# Mutating a minibinder against a Corynebacterium hotdog fold thioesterase

The target is a hotdog fold thioesterase from Corynebacterium.

Target sequence: MDLMKAINEIGEGPATEQQLEAINNRASGYSALLGLKFIALSQQEVVAELAVGEHHLQPAGLVNGGVYCGIGETVGSLAGMVCAPGRSIVGVNNSTDFIASVKAGVITAVCRPIQLGNRTQLFEIIMSHEGNEVARTILRTMVR

Starting binder sequence: MSEEEARLMRLLIRDYYAYMSPEDRVFARRVANILAFYGAEAVSREDLLRALRIAEEAVDASGSSSAAKNRRRIRELERAVRS

A model of the two together, with the target as the first chain:
């Protein structure tokens, strides 16, 4: 079963534990490289976590800003697929603010739709660490 | 509890999942999901308090420099649940 079929089976959500496992086992490419783990999926909200490792760090030992951009892009694109079942989604614009530094631990990303149109979608991805917001992405996608 | 308080509760539970036991993580995740999709009124007071206790234990286990702040936030949420 491919990733798109697994996503379509969720419907509106929330995804069951088995459906989450299926999605995480099929995540590949950049999502797998980042080390993202999806822990909630629905049309209202997508949640992922990332355990910070050495390969996420810039030379001064802080999480590289690009990691936050990557989290926002990946989580937001999955939310786009969940919100437009059976449709192809591509990112159009990723605007990410870096709010606070992180050295270690877990970053949690929570994605919620701002606007769901027929041809485009807009998502907010709020990233937190130890109870504080550390980054925020606004992702615009196109529905094909 | 208010929508803002429910959001803070979900944030704390989710940020500290990795420091919970497997059993506690399952319970806390269920509460966080119900809060997100159905609201605090769909969770019993007892279950809200149990999830907050699990979160506090996870904050303590994390060794976080934010532990005092988050412990205070959890105490405030407990007060809100009981009121």
């Amino acid at each position: 079963m491919d990733l798109m079929k697994a996503i379509n089976e969720i419907g509106e959500g929330p995804a069951t534990e088995q459906q989450l496992e299926a999605i995480n086992n099929r995540a590949s490419g950049y999502s797998a490289l980042l080390g993202l783990k999806f822990i909630a999926l629905s049309q209202q909200e997508v949640v992922a976590e990332l355990a910070v490792g050495e390969h996420h760090l810039q030379p001064a030992g802080l999480v590289n800003g690009g990691v936050y951009c990557g989290i926002g892009e990946t989580v937001g694109s999955l939310a786009g697929m969940v919100c437009a079942p059976g449709r192809s989604i591509v990112g159009v614009n990723n605007s990410t603010d870096f709010i606070a530094s992180v050295k270690a631990g877990v970053i949690t990303a929570v994605c919620r739709p701002i606007q769901l149109g027929n041809r485009t979608q807009l998502f907010e991805i709020i990233m937190s660490h130890e109870g504080n917001e550390v980054a925020r992405t606004i992702l615009r996608t196109m529905v094909r | 509890m208010s929508e803002e308080e429910a959001r803070l509760m979900r944030l704390l539970i989710r940020d500290y999942y990795a420091y919970m036991s497997p059993e506690d993580r399952v319970f806390a995740r269920r509460v966080a999901n119900i809060l997100a999709f159905y609201g605090a009124e769909a969770v019993s007071r007892e279950d809200l308090l149990r999830a907050l206790r699990i979160a506090e234990e996870a904050v303590d286990a994390s060794g976080s420099s934010s532990a005092a702040k988050n412990r205070r936030r959890i105490r405030e949420l407990e007060r809100a649940v009981r009121s």

All structures and binding effects here are computed predictions, and none has been tested by experiment.

## R14Y and S65E

Q: Binder Arg14 sits in helix 1 and Ser65 in a loop. Their contacts are unknown because the starting design cannot be placed reliably on the target. Do R14Y and S65E reduce predicted affinity?

A: No, they raise it, and this mutant becomes the working design. Tyr14 lies against target Ile39 and Val47, hydrogen-bonds to Glu45 and makes a backbone hydrogen bond with Thr108. Binder Glu65 only grazes target Lys103 and Glu130. Tyrosine's ring and hydroxyl seem suited to these partly nonpolar strands, though the two mutations share the credit.

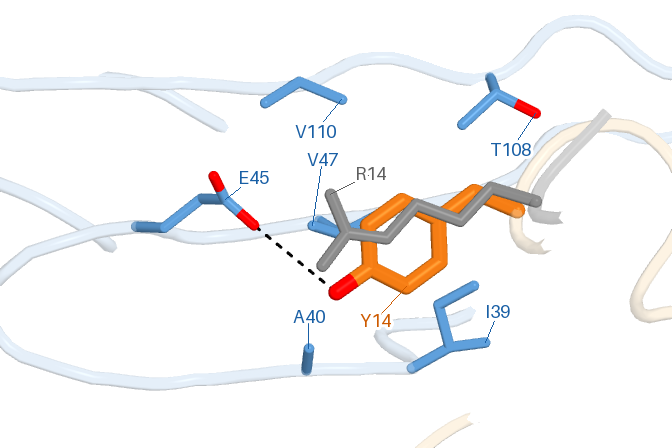
R14Y, with the old side chain gray, the new one orange, and target residues including Ile39, Glu45, Val47 and Thr108 blue. The close-ups each come from a single predicted structure, whose polar contacts are dashed; the text counts only contacts that most of the models share.

## R73E

Q: Binder Arg73, in helix 4, hydrogen-bonds to target Asn132 and the backbone of Gly131. How would R73E change engagement with the target?

A: It weakens predicted engagement, so Arg73 stays. Glu73 finds no lasting partner. The lost hydrogen bonds may matter, as may bringing a negative charge toward the target loop that carries Glu130.

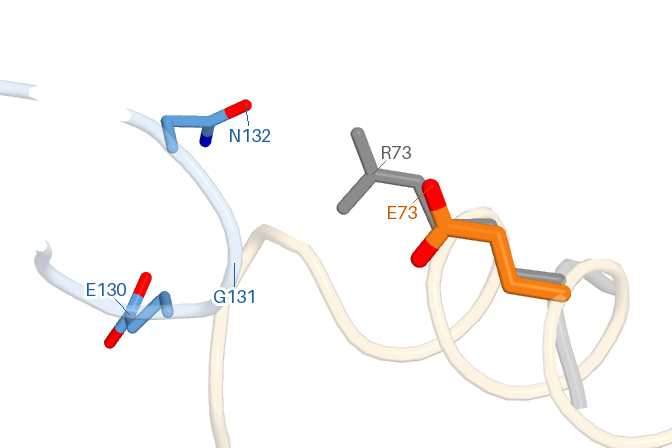
R73E beside target Glu130, Gly131 and Asn132.

## Y16H

Q: Binder Tyr16, in helix 1, rests against target Glu130. Does the Y16H mutant bind more tightly or more loosely than the working design?

A: It is predicted to bind far more loosely, and Tyr16 is retained. The mutant has no reliable placement, so its contacts cannot be read. Perhaps the smaller, more polar histidine covers the target loop less well or gives less support to the binder's fold.

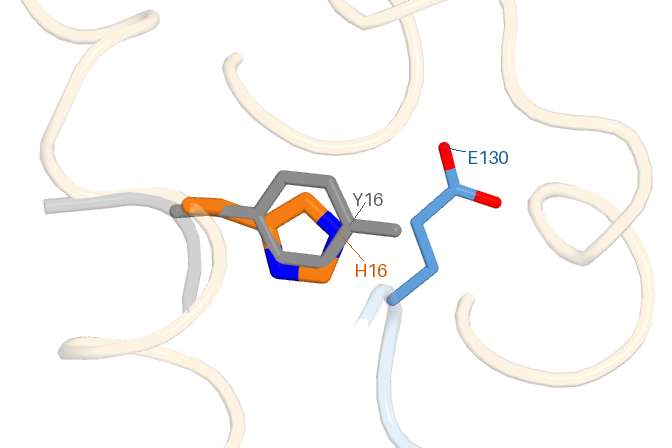
Y16H next to target Glu130.

## F37N and R73L

Q: Binder Phe37, in helix 2, contacts target Gly13, Pro14 and Gln44, while binder Arg73 hydrogen-bonds to target Gly131 and Asn132. Do F37N and R73L reduce predicted affinity?

A: No, they leave it about as it is, and neither is adopted. Asn37 touches only target Gln44, and Leu73 has no steady partner. Binder Leu11 loses target Gly131, while binder Tyr14 adds packing against target Glu45 and Val110, which may compensate. Arg73's hydrogen bonds appear dispensable here, suggesting that charge contributes to the R73E result.

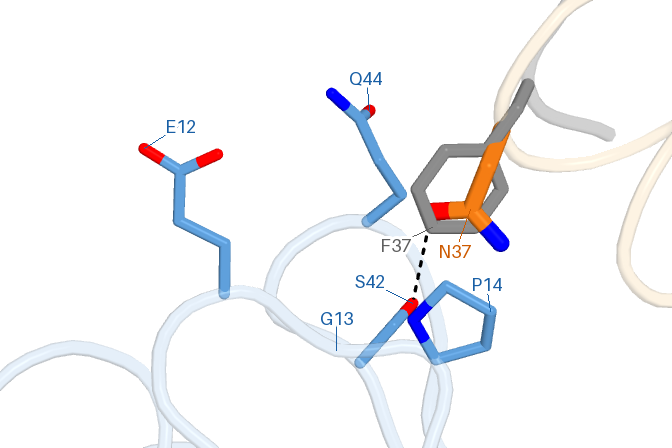
F37N near target Gly13, Pro14 and Gln44.

## L11E

Q: Binder Leu11, in helix 1, nestles against target Ser128 and Gly131. How would L11E change engagement?

A: It greatly weakens modelled engagement and is discarded. No dependable bound arrangement emerges. A plausible reason is that glutamate must shed water to fit this spot, and neither serine nor glycine offers a countercharge.

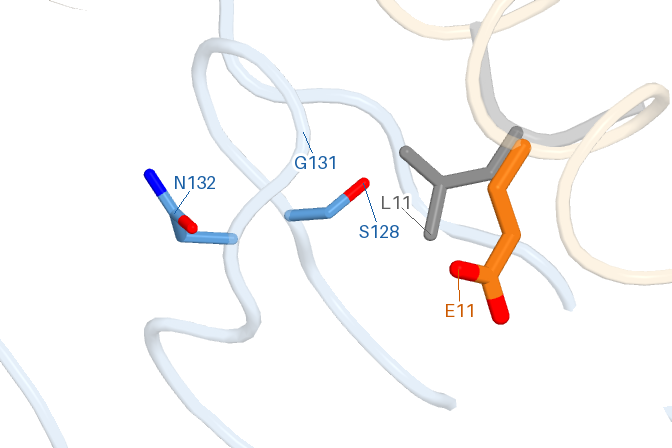
L11E with target Ser128, Gly131 and Asn132.

## N33Q

Q: Binder Asn33, in helix 2, leans on target Pro14. Is the N33Q mutant expected to bind more tightly or more loosely than the working design?

A: Far more tightly in the prediction, and it becomes the working design. Gln33 keeps the neutral amide on a side chain one carbon longer, yet here it only brushes target Pro14 and Ala40. These contacts do not explain so large a gain.

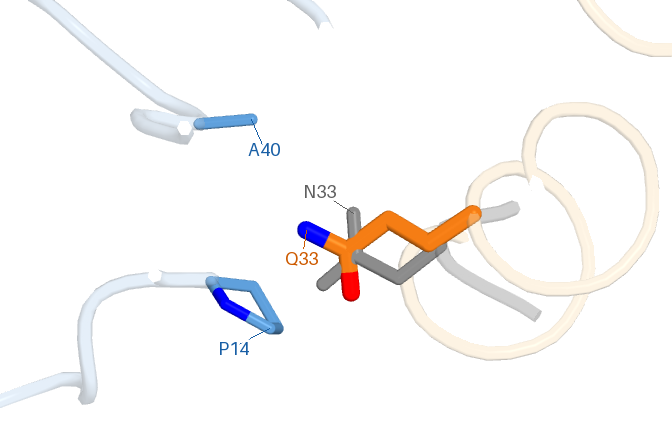
N33Q beside target Pro14 and Ala40.

## Y17F

Q: Binder Tyr17, in helix 1, packs against target Ile39. Does Y17F reduce predicted affinity?

A: No, it raises it, and Y17F joins the working design. Phe17 keeps the same contact, and binder Arg29 now lies against target Ala40. Removing the hydroxyl probably suits the hydrocarbon side chain of isoleucine, which cannot offer a hydrogen bond.

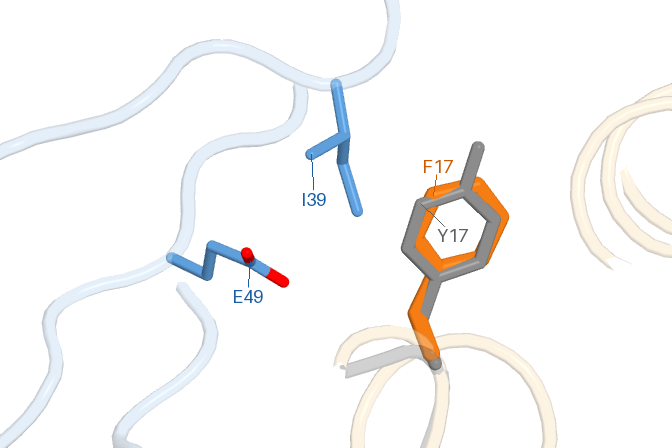
Y17F near target Ile39 and Glu49.

## L11M and F17W

Q: In binder helix 1, Leu11 touches target Ser128 and Gly131, and Phe17 covers target Ile39. How would L11M with F17W change engagement?

A: Predicted engagement is essentially unchanged, so the working design stands. Met11 keeps leucine's partners and adds target Asn132, while Trp17 stays on target Ile39. Binder Asp15 gains packing against target Glu130, and binder Arg10 is no longer near the similarly charged target Arg112. Both positions seem to accept other largely nonpolar side chains, at least in combination.

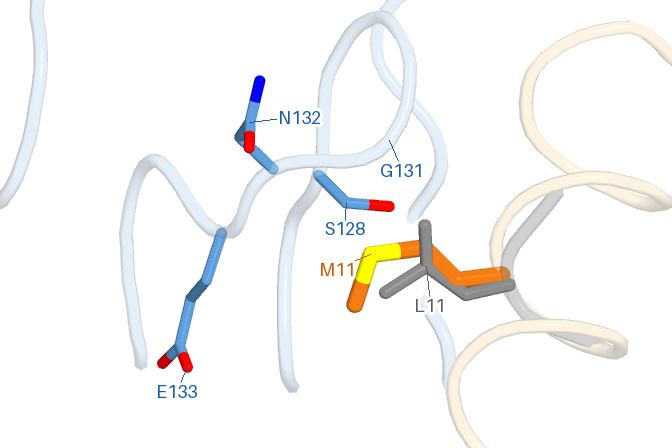
L11M with target Ser128, Gly131, Asn132 and Glu133.

## Y14K

Q: Binder Tyr14 covers target Ile39 and Val47, hydrogen-bonds to Glu45 and has a backbone hydrogen bond with Thr108. Does the Y14K mutant bind more tightly or more loosely than the working design?

A: Its computed binding is much looser, so Tyr14 stays. Lys14 forms a salt bridge with target Glu45 and keeps Val47 and Thr108, but loses Ile39. Binder Arg29 also leaves target Ala40. A flexible charged chain apparently cannot replace the ring's broad packing surface, even with an opposite charge to pair with.

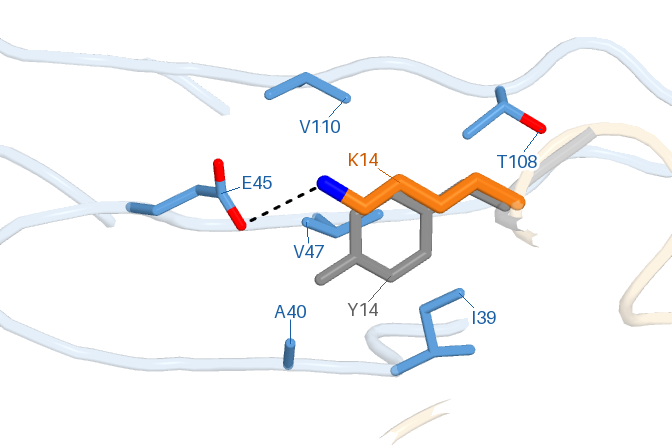
Y14K among target Ile39, Glu45, Val47 and Thr108.

## L12M and V26A

Q: Binder Leu12, in helix 1, skims target Gly131, and binder Val26, in helix 2, rests on target Glu17. Do L12M and V26A reduce predicted affinity?

A: No, it stays about level, and neither mutation is kept. Met12 remains at the fringe of target Gly131, Ala26 scarcely reaches target Glu17, and binder Asp15 loses its packing against target His129. These contacts probably contribute little.

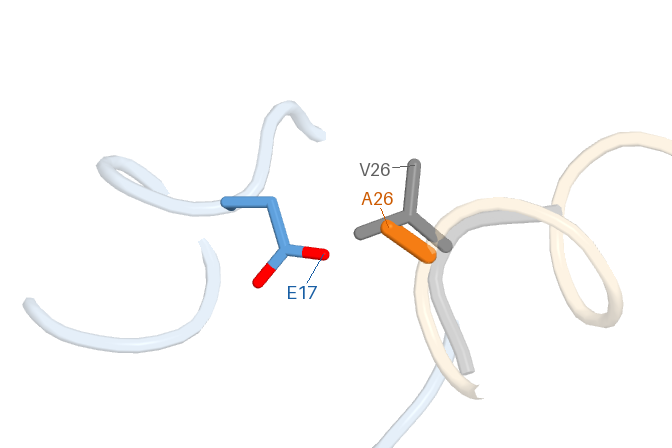
V26A next to target Glu17.

## F17H and R25L

Q: Binder Phe17 lies on target Ile39, and binder Arg25, in helix 2, is close to another positive residue, target Lys37. How would F17H with R25L change engagement?

A: The pair sharply weakens predicted engagement and is dropped. His17 trades target Ile39 for a hydrogen bond to Glu49, and Leu25 makes no persistent contact. Binder Arg29 loses target Ile39 and Ala40, and binder Tyr14 loses its backbone bond with target Thr108. New links from binder Arg7 to target Glu124 and from binder Tyr16 to target Glu130 do not compensate. Losing nonpolar cover over Ile39 is a likely cause, but R25L may contribute.

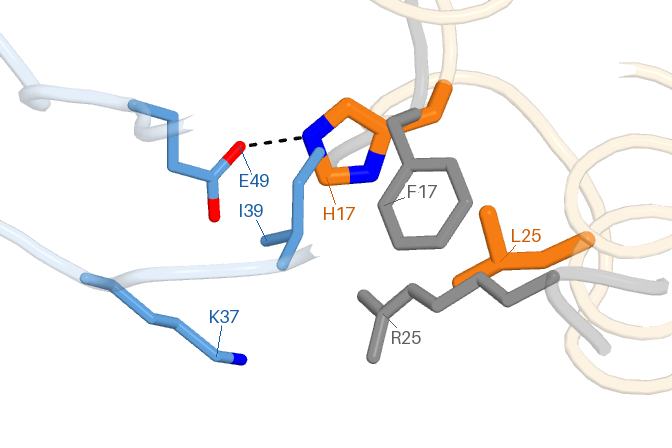
F17H and R25L with target Lys37, Ile39 and Glu49.

## Q33E

Q: In the current working design, binder Gln33 sits against target Pro14. Does the Q33E mutant bind more tightly or more loosely?

A: Far more loosely, according to the prediction, so Gln33 remains. Glu33 still touches target Pro14, but other contacts shift. Binder Asp15 loses target His129 and its bond to the Glu130 backbone, binder Arg29 swaps target Ala40 for Leu20, and binder Phe37 gains target Pro14 and Ser42. Glutamate is shaped much like glutamine, so the likely problem is its negative charge near a surface bearing target Glu17 and Glu45.

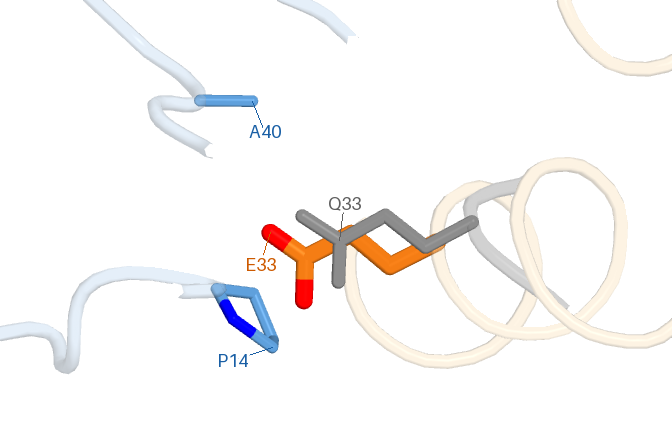
Q33E beside target Pro14 and Ala40.

## V26Y and N70H

Q: Binder Val26 contacts target Glu17, and binder Asn70, in helix 4, hydrogen-bonds to the backbone of target Glu130. Do V26Y and N70H reduce predicted affinity?

A: Yes, greatly, and both are set aside. Tyr26 still meets target Glu17, while His70 gives up the hydrogen bond and presses against target Gly131. Binder Tyr14 and Asp15 gain some packing, but Tyr14 loses its backbone bond with target Thr108, and binder Leu11 leaves target Gly131. The bulkier residues may nudge helix 1 out of position, though their effects cannot be separated.

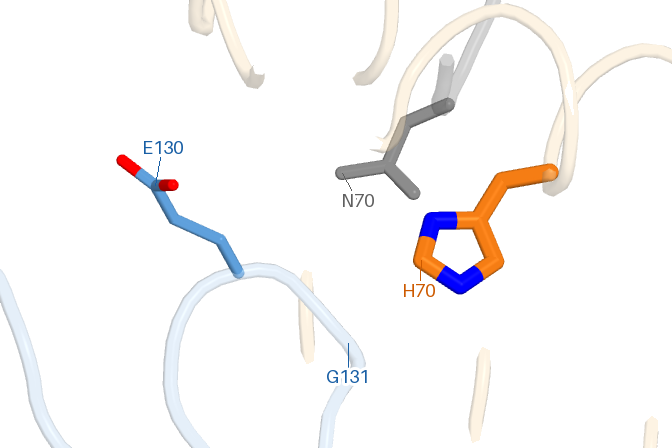
N70H near target Glu130 and Gly131.

## Y14K and F37A

Q: Binder Tyr14 engages target Ile39, Glu45, Val47 and Thr108, and binder Phe37 now contacts target Gln44 and Glu45. With Y14K and F37A, does the mutant bind more tightly or more loosely than the working design?

A: Modelled binding is far looser, and neither mutation is carried forward. Lys14 pairs with target Glu45 and keeps the Thr108 bond, but loses Ile39 and Val47 and approaches the positive Arg112. Ala37 has no stable contact. Binder Arg10 loses its salt bridge to target Glu45, and binder Arg29 leaves target Ala40. Y14K alone is very costly, so the effect of F37A is unclear.

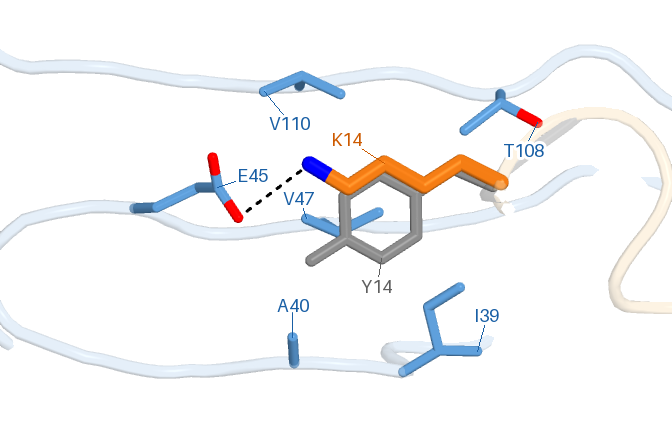
Y14K with target Ile39, Glu45, Val47 and Thr108.

## A36L and E76A

Q: Binder Ala36, in helix 2, only just reaches target Glu45 and Arg112, while binder Glu76, in helix 4, has no regular target partner. How would A36L with E76A change engagement?

A: They strengthen predicted engagement, and both enter the working design. Leu36 packs against target Glu45 and Arg112, while Ala76 stays off the interface. Binder Tyr14 adds packing against target Glu45, and binder Phe37 against target Pro14. Binder Arg10 is no longer close to target Arg112, though binder Asp15 loses target His129. Leucine plausibly fills space along the carbon stems of its charged partners, but removing a negative charge through E76A could also help.

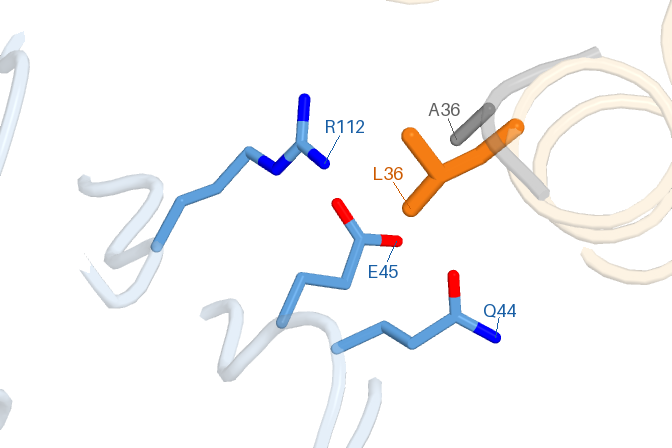
A36L beside target Gln44, Glu45 and Arg112.

## L36V

Q: Binder Leu36 spans target Glu45 and Arg112. Does the L36V mutant bind more tightly or more loosely than the working design?

A: It is expected to bind more loosely, so Leu36 stays. Val36 touches target Gln44 and Glu45 but misses Arg112. Binder Phe37 gains target Ser42, while binder Val26 loses target Glu17 and binder Ser66 loses its hydrogen bond to target Glu130. Valine, like alanine, seems too short to fill this space.

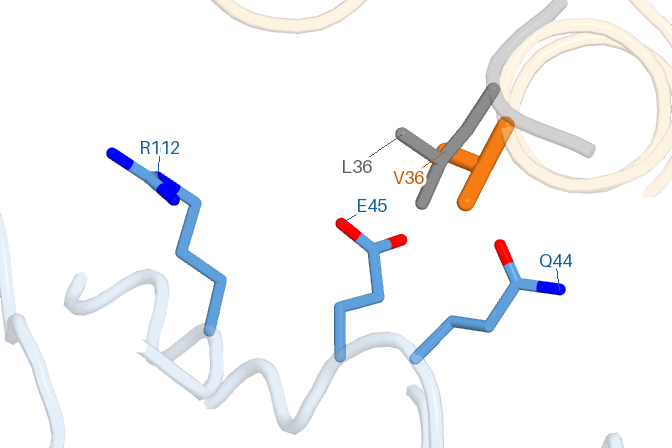
L36V beside target Gln44, Glu45 and Arg112.

## The final design: R14Y, Y17F, N33Q, A36L, S65E and E76A

The best design overall carries these six mutations. It is predicted to bind far better than the start, with a confidently modelled interface.

Final binder sequence: MSEEEARLMRLLIYDYFAYMSPEDRVFARRVAQILLFYGAEAVSREDLLRALRIAEEAVDASGSESAAKNRRRIRALERAVRS

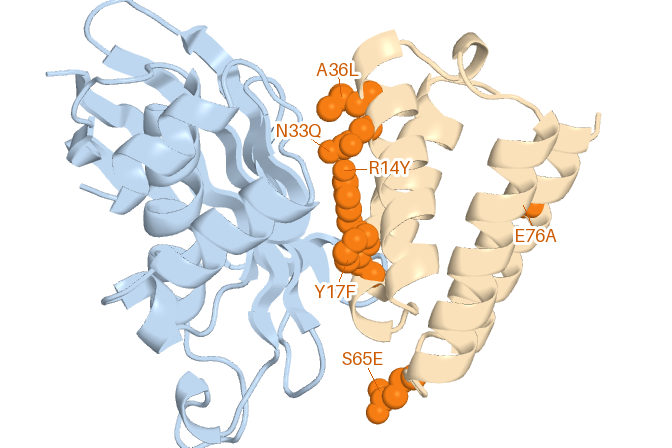
The final complex, with the target pale blue, the binder pale orange and the side chains that differ from the start as orange spheres.

## What this target wants from a binder

On binder helix 1, the predictions favor aromatic packing: Tyr14 on target Glu45 and Val47, Phe17 on target Ile39, and Tyr16 on target Glu130. They also favor a nonpolar residue at binder position 11, against target Gly131. On helix 2, they prefer neutral Gln33 by target Pro14 and the reach of Leu36 across target Glu45 and Arg112.

Polar contacts surround this packing in the model. Binder Arg10 and Arg29 form salt bridges with target Glu45 and Glu17, respectively, and binder Asp15 hydrogen-bonds to target Thr108, Ser128, Glu130 and Gly131, although no mutant tests these three positions. Binder Ser66, Lys69, Asn70 and Arg73 hydrogen-bond to the target loop from Glu130 to Asn132.

The predictions disfavor glutamate at binder positions 11, 33 and 73, lysine at 14, histidine at 16 and valine at 36. F17H with R25L and V26Y with N70H also fare poorly as pairs. Overall, they favor keeping nonpolar cover over the target's strands rather than trading it for a new salt bridge or hydrogen bond.